Antibody substitutions against an Aspergillus fumigatus carrier domain

The target was the carrier domain of nonribosomal peptide synthetase 13 from Aspergillus fumigatus.

Target sequence: PPSTPKEATIRSLYSNVLNLPIDLIGMDDTFLRLGGDSLQAIRLVAAARAAGLILQAKDILSSQSTLAEQSKRAGLIQ

Starting Fv, numbered sequentially along each chain (H: heavy, L: light; target residues carry no prefix): VH: QVQLQQPGAELVKPGASVKLSCKASGYTSTPIFIHWVKQRPGRGLEWIGRILLEYGIIKYNEKFKSKATLTVDKPSSTAYMQLSSLTSEDSAVYYCARRLLGSPIILDYWGQGTTLTVSS VL: QAVVTQESALTTSPGETVTLTCRSSTGAITDSNDPNWVQEKPDHLFTGLIGGTSNRVPGVPARFSGSLIGDKAALTITGAQTEDEAIYFCALNYDNVWVFGGGTKLTVL

This is the structural model for those sequences.
Amino acid sequence: PPSTPKEATIRSLYSNVLNLPIDLIGMDDTFLRLGGDSLQAIRLVAAARAAGLILQAKDILSSQSTLAEQSKRAGLIQ
Amino acid sequence: QVQLQQPGAELVKPGASVKLSCKASGYTSTPIFIHWVKQRPGRGLEWIGRILLEYGIIKYNEKFKSKATLTVDKPSSTAYMQLSSLTSEDSAVYYCARRLLGSPIILDYWGQGTTLTVSS
Amino acid sequence: QAVVTQESALTTSPGETVTLTCRSSTGAITDSNDPNWVQEKPDHLFTGLIGGTSNRVPGVPARFSGSLIGDKAALTITGAQTEDEAIYFCALNYDNVWVFGGGTKLTVL
Repeated sequence: PPSTPKEATIRSLYSNVLNLPIDLIGMDDTFLRLGGDSLQAIRLVAAARAAGLILQAKDILSSQSTLAEQSKRAGLIQ
Repeated sequence: QVQLQQPGAELVKPGASVKLSCKASGYTSTPIFIHWVKQRPGRGLEWIGRILLEYGIIKYNEKFKSKATLTVDKPSSTAYMQLSSLTSEDSAVYYCARRLLGSPIILDYWGQGTTLTVSS
Repeated sequence: QAVVTQESALTTSPGETVTLTCRSSTGAITDSNDPNWVQEKPDHLFTGLIGGTSNRVPGVPARFSGSLIGDKAALTITGAQTEDEAIYFCALNYDNVWVFGGGTKLTVL
């Protein structure tokens, strides 16, 4: 379960991009372990920007970068 | 215990289509991907694609995108691979293998394989 | 199109330690490739051994271990047994597209 609004937002974006029910997406999951690929990572970055968040594709495609870690590194668009 | 059940053999004529099955048994609360792999003698193993059994989410090897169609029947926990426009190049053993969604990626359980013979 | 290369054959003896390797044509193998090791025994009996570089499938004997060594993925059998005679395939994940190596035939004499 998300502990911050950023985590909740990213979880929702994961759900939409990966076409997975949101309840299957945990804070300790990686984008890759959930079946994500590089094209979907690009879509996630674009969707995040539209929601006011700056995510880096490099972090999303890392096998070690969880949703929680990505949230901590996420920038805000003013 | 997790098992993937495949029929042992299929004999079909060139130009026809065939639908190979992979029935997953054994309880798991975590959704699973079913992967499909082709084995020909002297040609090693080729990955065809995978499907998330519970949700029907698919990824294909581009090489096989026009040959193979992956589907699922959720009530029976069965994944299917349809191979179209069969030629002798499609004669092979076809395996299904599984991995859990979200866990470390491990193709842990494999079916016994279906031997497909395409012959006049 | 990535190519995954393995030794075609290796011979060892019972009790010896043997290491099988897996190399990617695209460069160094990392955890992001989710190296998997699969054993094939006669009559098309395939068993997953290792995935995600080093994660052993429950029930697989502890003598099987996986690692990254230099640019390669490795399967090490510590104290090989005669029943370990088999063909071993590595598989690498390239952006959710999988490529298998040609397999290593391990003979235990």

The structures and all effects on binding are a prediction model's estimates, plausible but never measured.

Round 1 introduced H:S103→G/H:P104→I in CDR-H3, and computed binding went up. The starting antibody had no reliable placement on the target, whereas this variant settled with both new residues just grazing R33. Such faint contact explains little, but removing a proline and adding a glycine may have freed the loop to adopt a better shape. The pair became the best design so far.

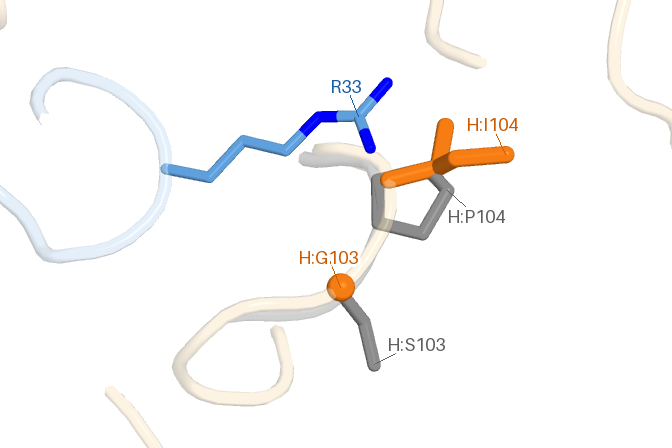
H:S103→G/H:P104→I near R33, with old side chains in gray, new ones in orange and target residues in blue. Throughout, dashed lines are the polar contacts of just the one model drawn; some don't hold up in repeat predictions, and the text doesn't count them.

Round 2 tried H:P31→T in CDR-H1, which was predicted to be deleterious and was dropped. The proline had rested against L24, and with threonine the complex could no longer be placed with confidence. A rigid, nonpolar ring probably suited that leucine better than a partly polar side chain.

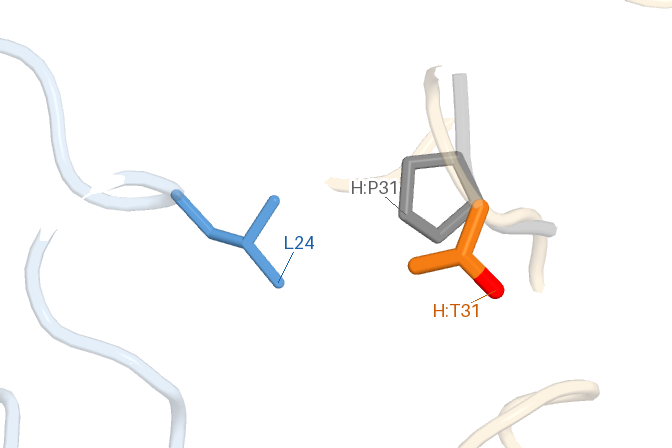
H:P31→T near target L24.

In round 3, H:Y55→F in CDR-H2 left the ranking about the same. Both rings lay against P21 and L24, suggesting that the tyrosine hydroxyl added little. Tyrosine stayed.

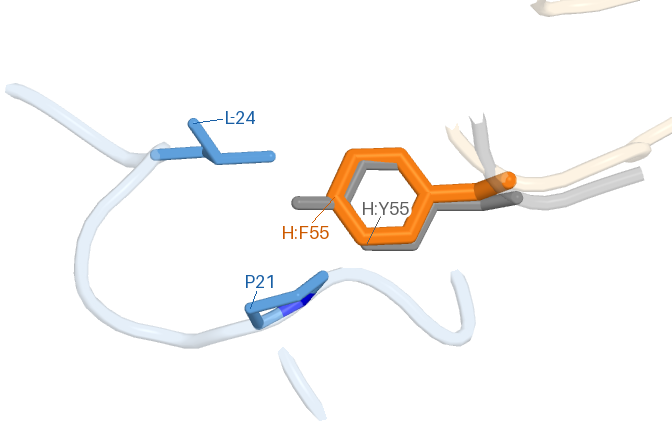
H:Y55→F beside target P21 and L24.

Round 4 made L:S32→D in CDR-L1 and came out ahead in the prediction. Serine had only brushed L61, S62 and S63. Aspartate packed against S62 and hydrogen-bonded to it and to the S63 backbone, while L:N96 gained a bond to the backbone of target L32. A carboxylate is a good acceptor for the hydroxyls and amides of a serine-containing loop, which likely explained the gain. The substitution was kept.

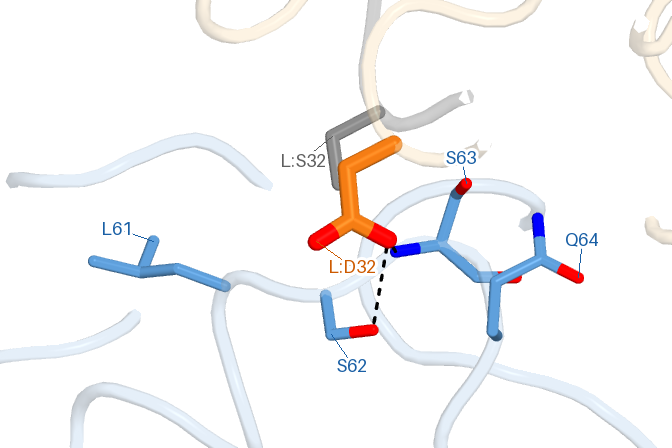
L:S32→D with target L61, S62, S63 and Q64.

With H:G103→E/L:N96→Y in round 5, computed binding fell steeply. H:G103 had been at the edge of R33, and L:N96, in CDR-L3, had packed on G35 and hydrogen-bonded to the backbones of target L32 and G36. The variant had no dependable pose. Tyrosine may have been too bulky to replace a small amide so near the target's main chain, or glutamate may have disturbed CDR-H3. The two effects could not be separated, and both changes were discarded.

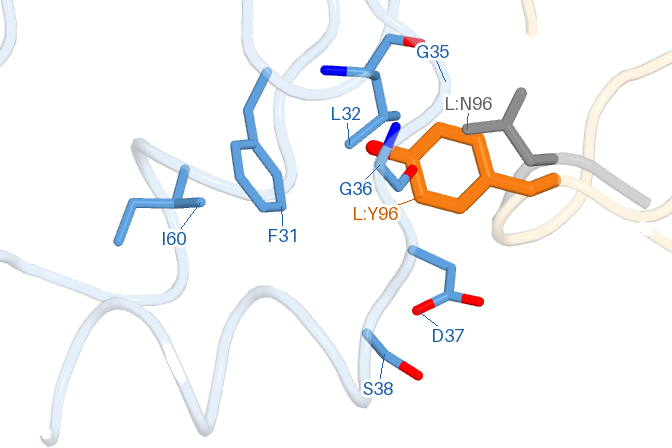
L:N96→Y laid onto the earlier design's pose, near target L32, G35, G36 and D37.

Round 6, L:D34→Q in CDR-L1, was predicted to be beneficial. Aspartate had hydrogen-bonded to S63, whereas glutamine packed against target L32, as H:I105 now did too. L:D32 lost its contacts with S62, and the L:D31 backbone lost a bond to S63. Covering the leucine with a longer, uncharged side chain apparently outweighed these polar losses, and glutamine was carried forward.

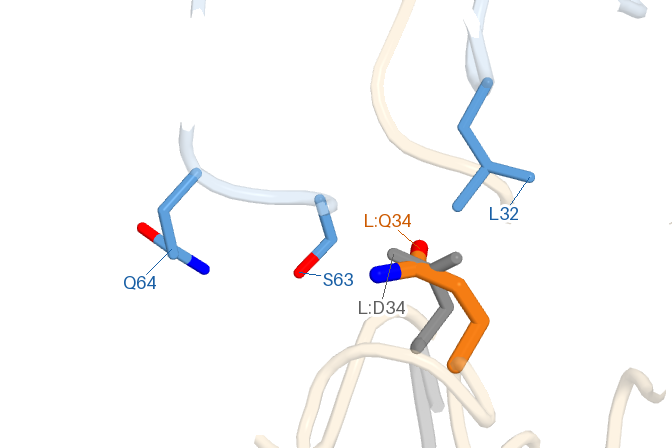
L:D34→Q with target L32, S63 and Q64.

In round 7, L:D31→E in CDR-L1 was neutral in the prediction. Aspartate had hardly reached S63 and Q64, and glutamate made a hydrogen bond to S63 through its own backbone. That bond brought no evident advantage, so aspartate remained.

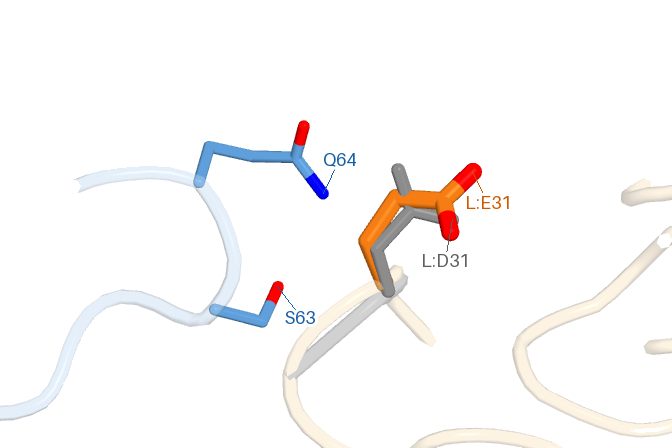
L:D31→E near target S63 and Q64.

Round 8 combined H:R99→T/L:D31→S and ranked lower. The arginine, in CDR-H3, had hydrogen-bonded to the R33 backbone, while the much shorter threonine made no lasting contact. The serine improved on aspartate's faint touch with hydrogen bonds to S63 and Q64. Losing the arginine's reach was the likelier cause of the decline, though the pairing left this unproven. Neither was kept.

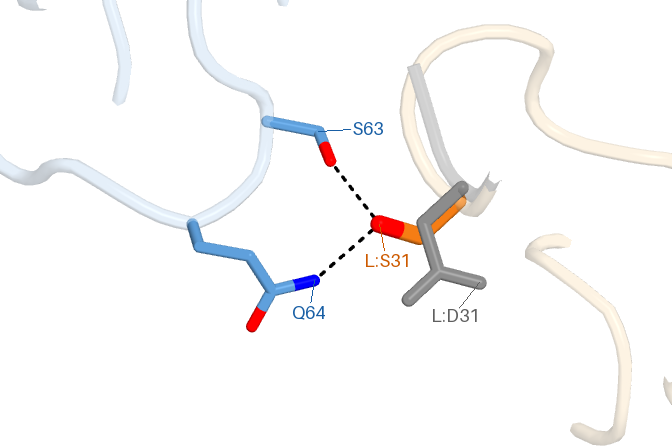
L:D31→S near target S63 and Q64.

Round 9 tested H:R99→W alone, and it came out far behind in the prediction. Tryptophan packed on R33 in place of arginine's hydrogen bond to that residue's backbone, and L:Q34 lost its packing on target L32. Together with the threonine variant, this suggested that the position needed a long, flexible donor, for which bulk was no substitute. Arginine was retained.

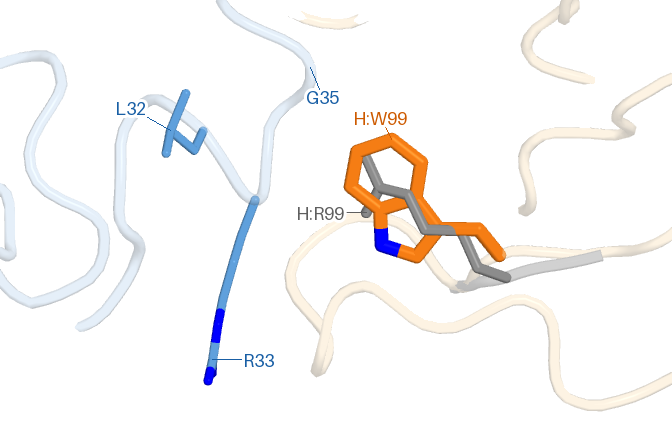
H:R99→W with target L32, R33 and G35.

In round 10, L:P35→T/L:N93→L raised computed binding. Position L:35, at the end of CDR-L1, had no consistent target contact with either residue. In CDR-L3, L:N93 had only skimmed target L32, and the new leucine packed against it. Packing on D37 also passed from L:D95 to L:N96. The leucine-to-leucine contact was an attractive explanation, but removing the proline could have helped indirectly. Both substitutions entered the best design so far.

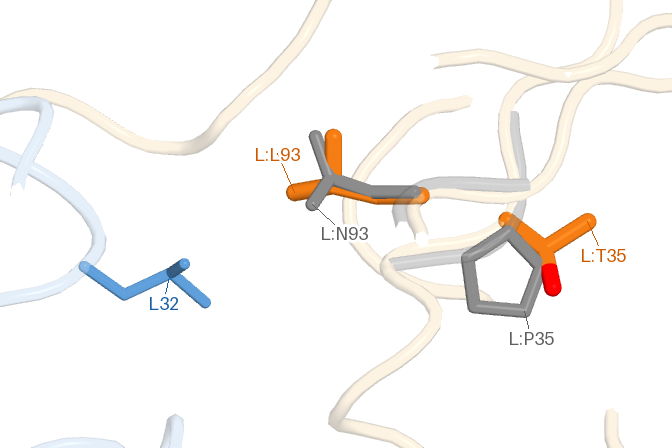
L:P35→T/L:N93→L with target L32.

Round 11 put H:G102→I into CDR-H3, a change predicted to be strongly deleterious. Glycine had formed a main-chain-to-main-chain hydrogen bond with R33, which isoleucine scarcely touched. The H:G103 backbone picked up a bond to R33, L:N96 bonded to the backbone of target L32, and D37 packing returned from L:N96 to L:D95, but these shifts did not compensate. A branched side chain probably prevented the close approach that glycine allowed, so glycine stayed.

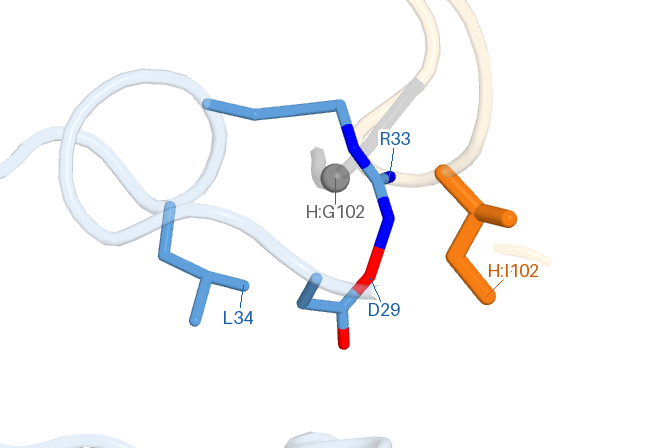
H:G102→I with target D29, R33 and L34.

Round 12 restored two starting residues with H:G103→S/L:D32→S and ranked much lower. At H:103, serine grazed R33 just as glycine had. L:D32 had been hydrogen-bonding to both the backbone and side chain of S63, and its replacement only brushed S63 and target L32, while L:D95 regained packing on D37. The lost aspartate bonds fitted the lesson of round 4, although a cost to CDR-H3 flexibility could not be excluded. The pair was rejected.

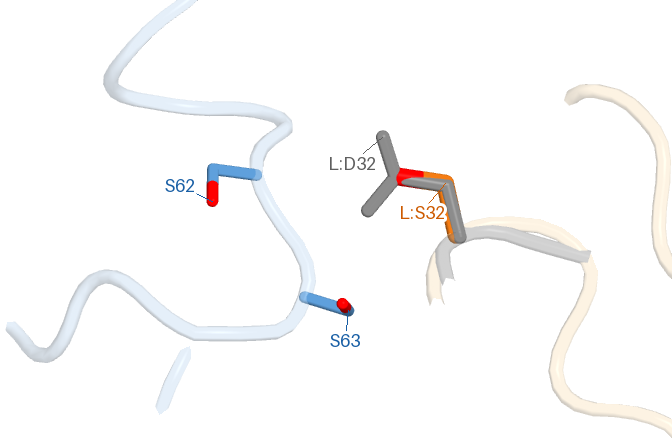
L:D32→S near target S62 and S63.

For H:Y55→N in round 13, computed binding was essentially unchanged. The ring's packing on P21 and L24 gave way to a hydrogen bond with the N19 backbone. This CDR-H2 position seemed able to use either the nonpolar surface or the adjacent main chain. The best design so far kept its tyrosine.

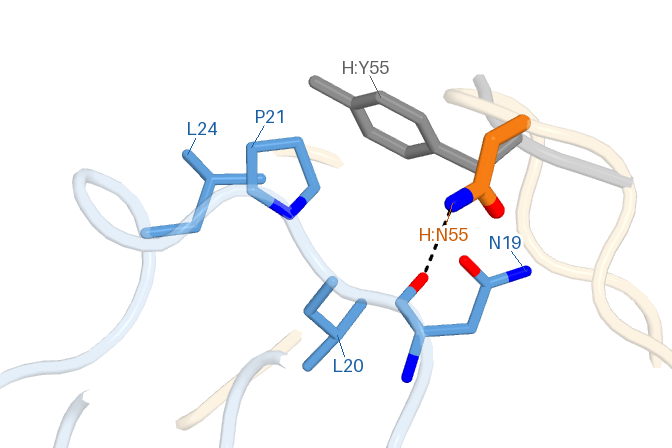
H:Y55→N with target N19, L20, P21 and L24.

Round 14, L:D31→E/L:Y94→F, was predicted to be neutral. Where aspartate had made only glancing contact, glutamate packed on Q64 and bonded to S63 through its backbone. Neither aromatic residue at L:94, in CDR-L3, engaged the target steadily. The result echoed round 7, and the pair was not adopted.

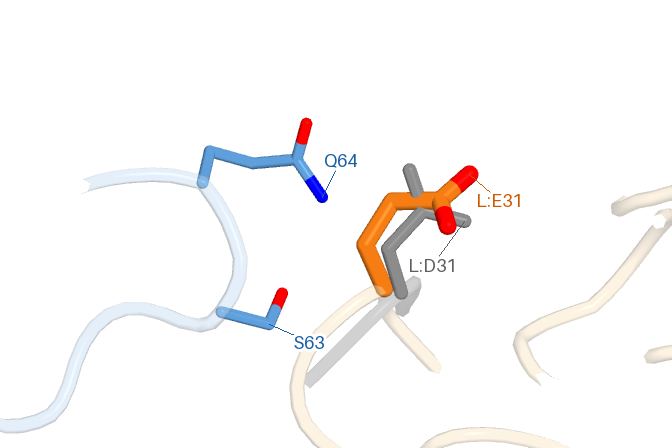
L:D31→E beside target S63 and Q64.

In round 15, L:D31→T ranked level with the best design so far. Threonine replaced aspartate's marginal contact by hydrogen-bonding to S63 through both backbone and side chain. Again, extra bonds from this position brought no predicted gain, perhaps because they only replaced bonds to water. Aspartate was left in place.

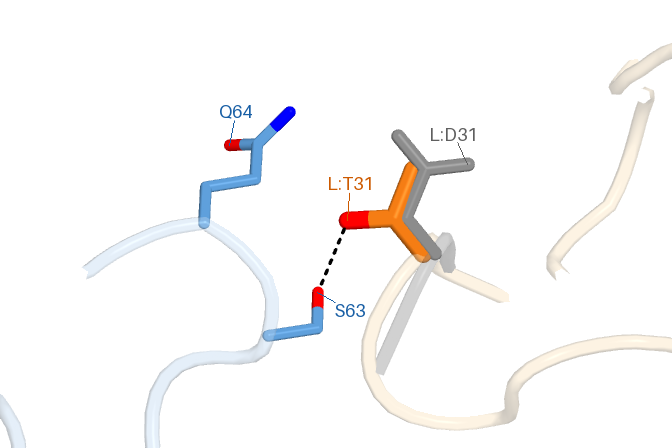
L:D31→T near target S63 and Q64.

The best design overall was the one from round 10, carrying H:S103→G/H:P104→I/L:S32→D/L:D34→Q/L:P35→T/L:N93→L. It ranked far above the start and had a confidently predicted interface.

Final sequences: VH: QVQLQQPGAELVKPGASVKLSCKASGYTSTPIFIHWVKQRPGRGLEWIGRILLEYGIIKYNEKFKSKATLTVDKPSSTAYMQLSSLTSEDSAVYYCARRLLGGIIILDYWGQGTTLTVSS VL: QAVVTQESALTTSPGETVTLTCRSSTGAITDDNQTNWVQEKPDHLFTGLIGGTSNRVPGVPARFSGSLIGDKAALTITGAQTEDEAIYFCALLYDNVWVFGGGTKLTVL

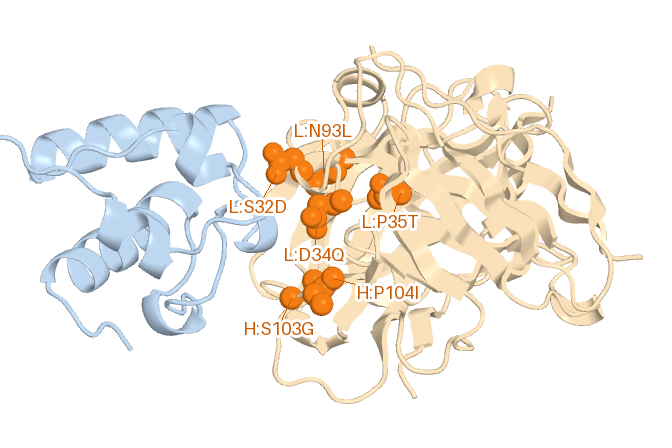
The whole final complex, with the target in pale blue, the binder in pale orange and side chains that differ from the start as orange spheres.

Against this target, the predictions favored nonpolar cover for two patches. Target L32, in a helical segment, was covered by the uncharged side chains of L:Q34, L:L93 and H:I105. The patch of L20, P21, L24 and L34 was shared among H:P31, H:Y55, H:I57 and H:L101, although H:I57 and H:L101 were never varied.

They also favored hydrogen bonds to the target's main chain from R33 to G36. The R33 backbone was met by a long donor at H:R99 and a closely approaching glycine at H:G102, G35 by H:R50, and G36 by the small amide of L:N96. An acceptor at L:D32 suited the S63 loop. The modelled interface also included a salt bridge from H:K59 to D37 and hydrogen bonds from L:D95 to S38, neither tested by substitution.

The predictions argued against shortening H:R99 or making it aromatic, adding bulk at H:G102, replacing H:P31 with threonine and returning L:D32 to serine. Glutamate or serine at H:103 and tyrosine at L:96 appeared only in pairs that ranked much lower, so they warrant caution without individual blame. H:55 and L:31 tolerated several side chains, and new hydrogen bonds there did not improve computed binding.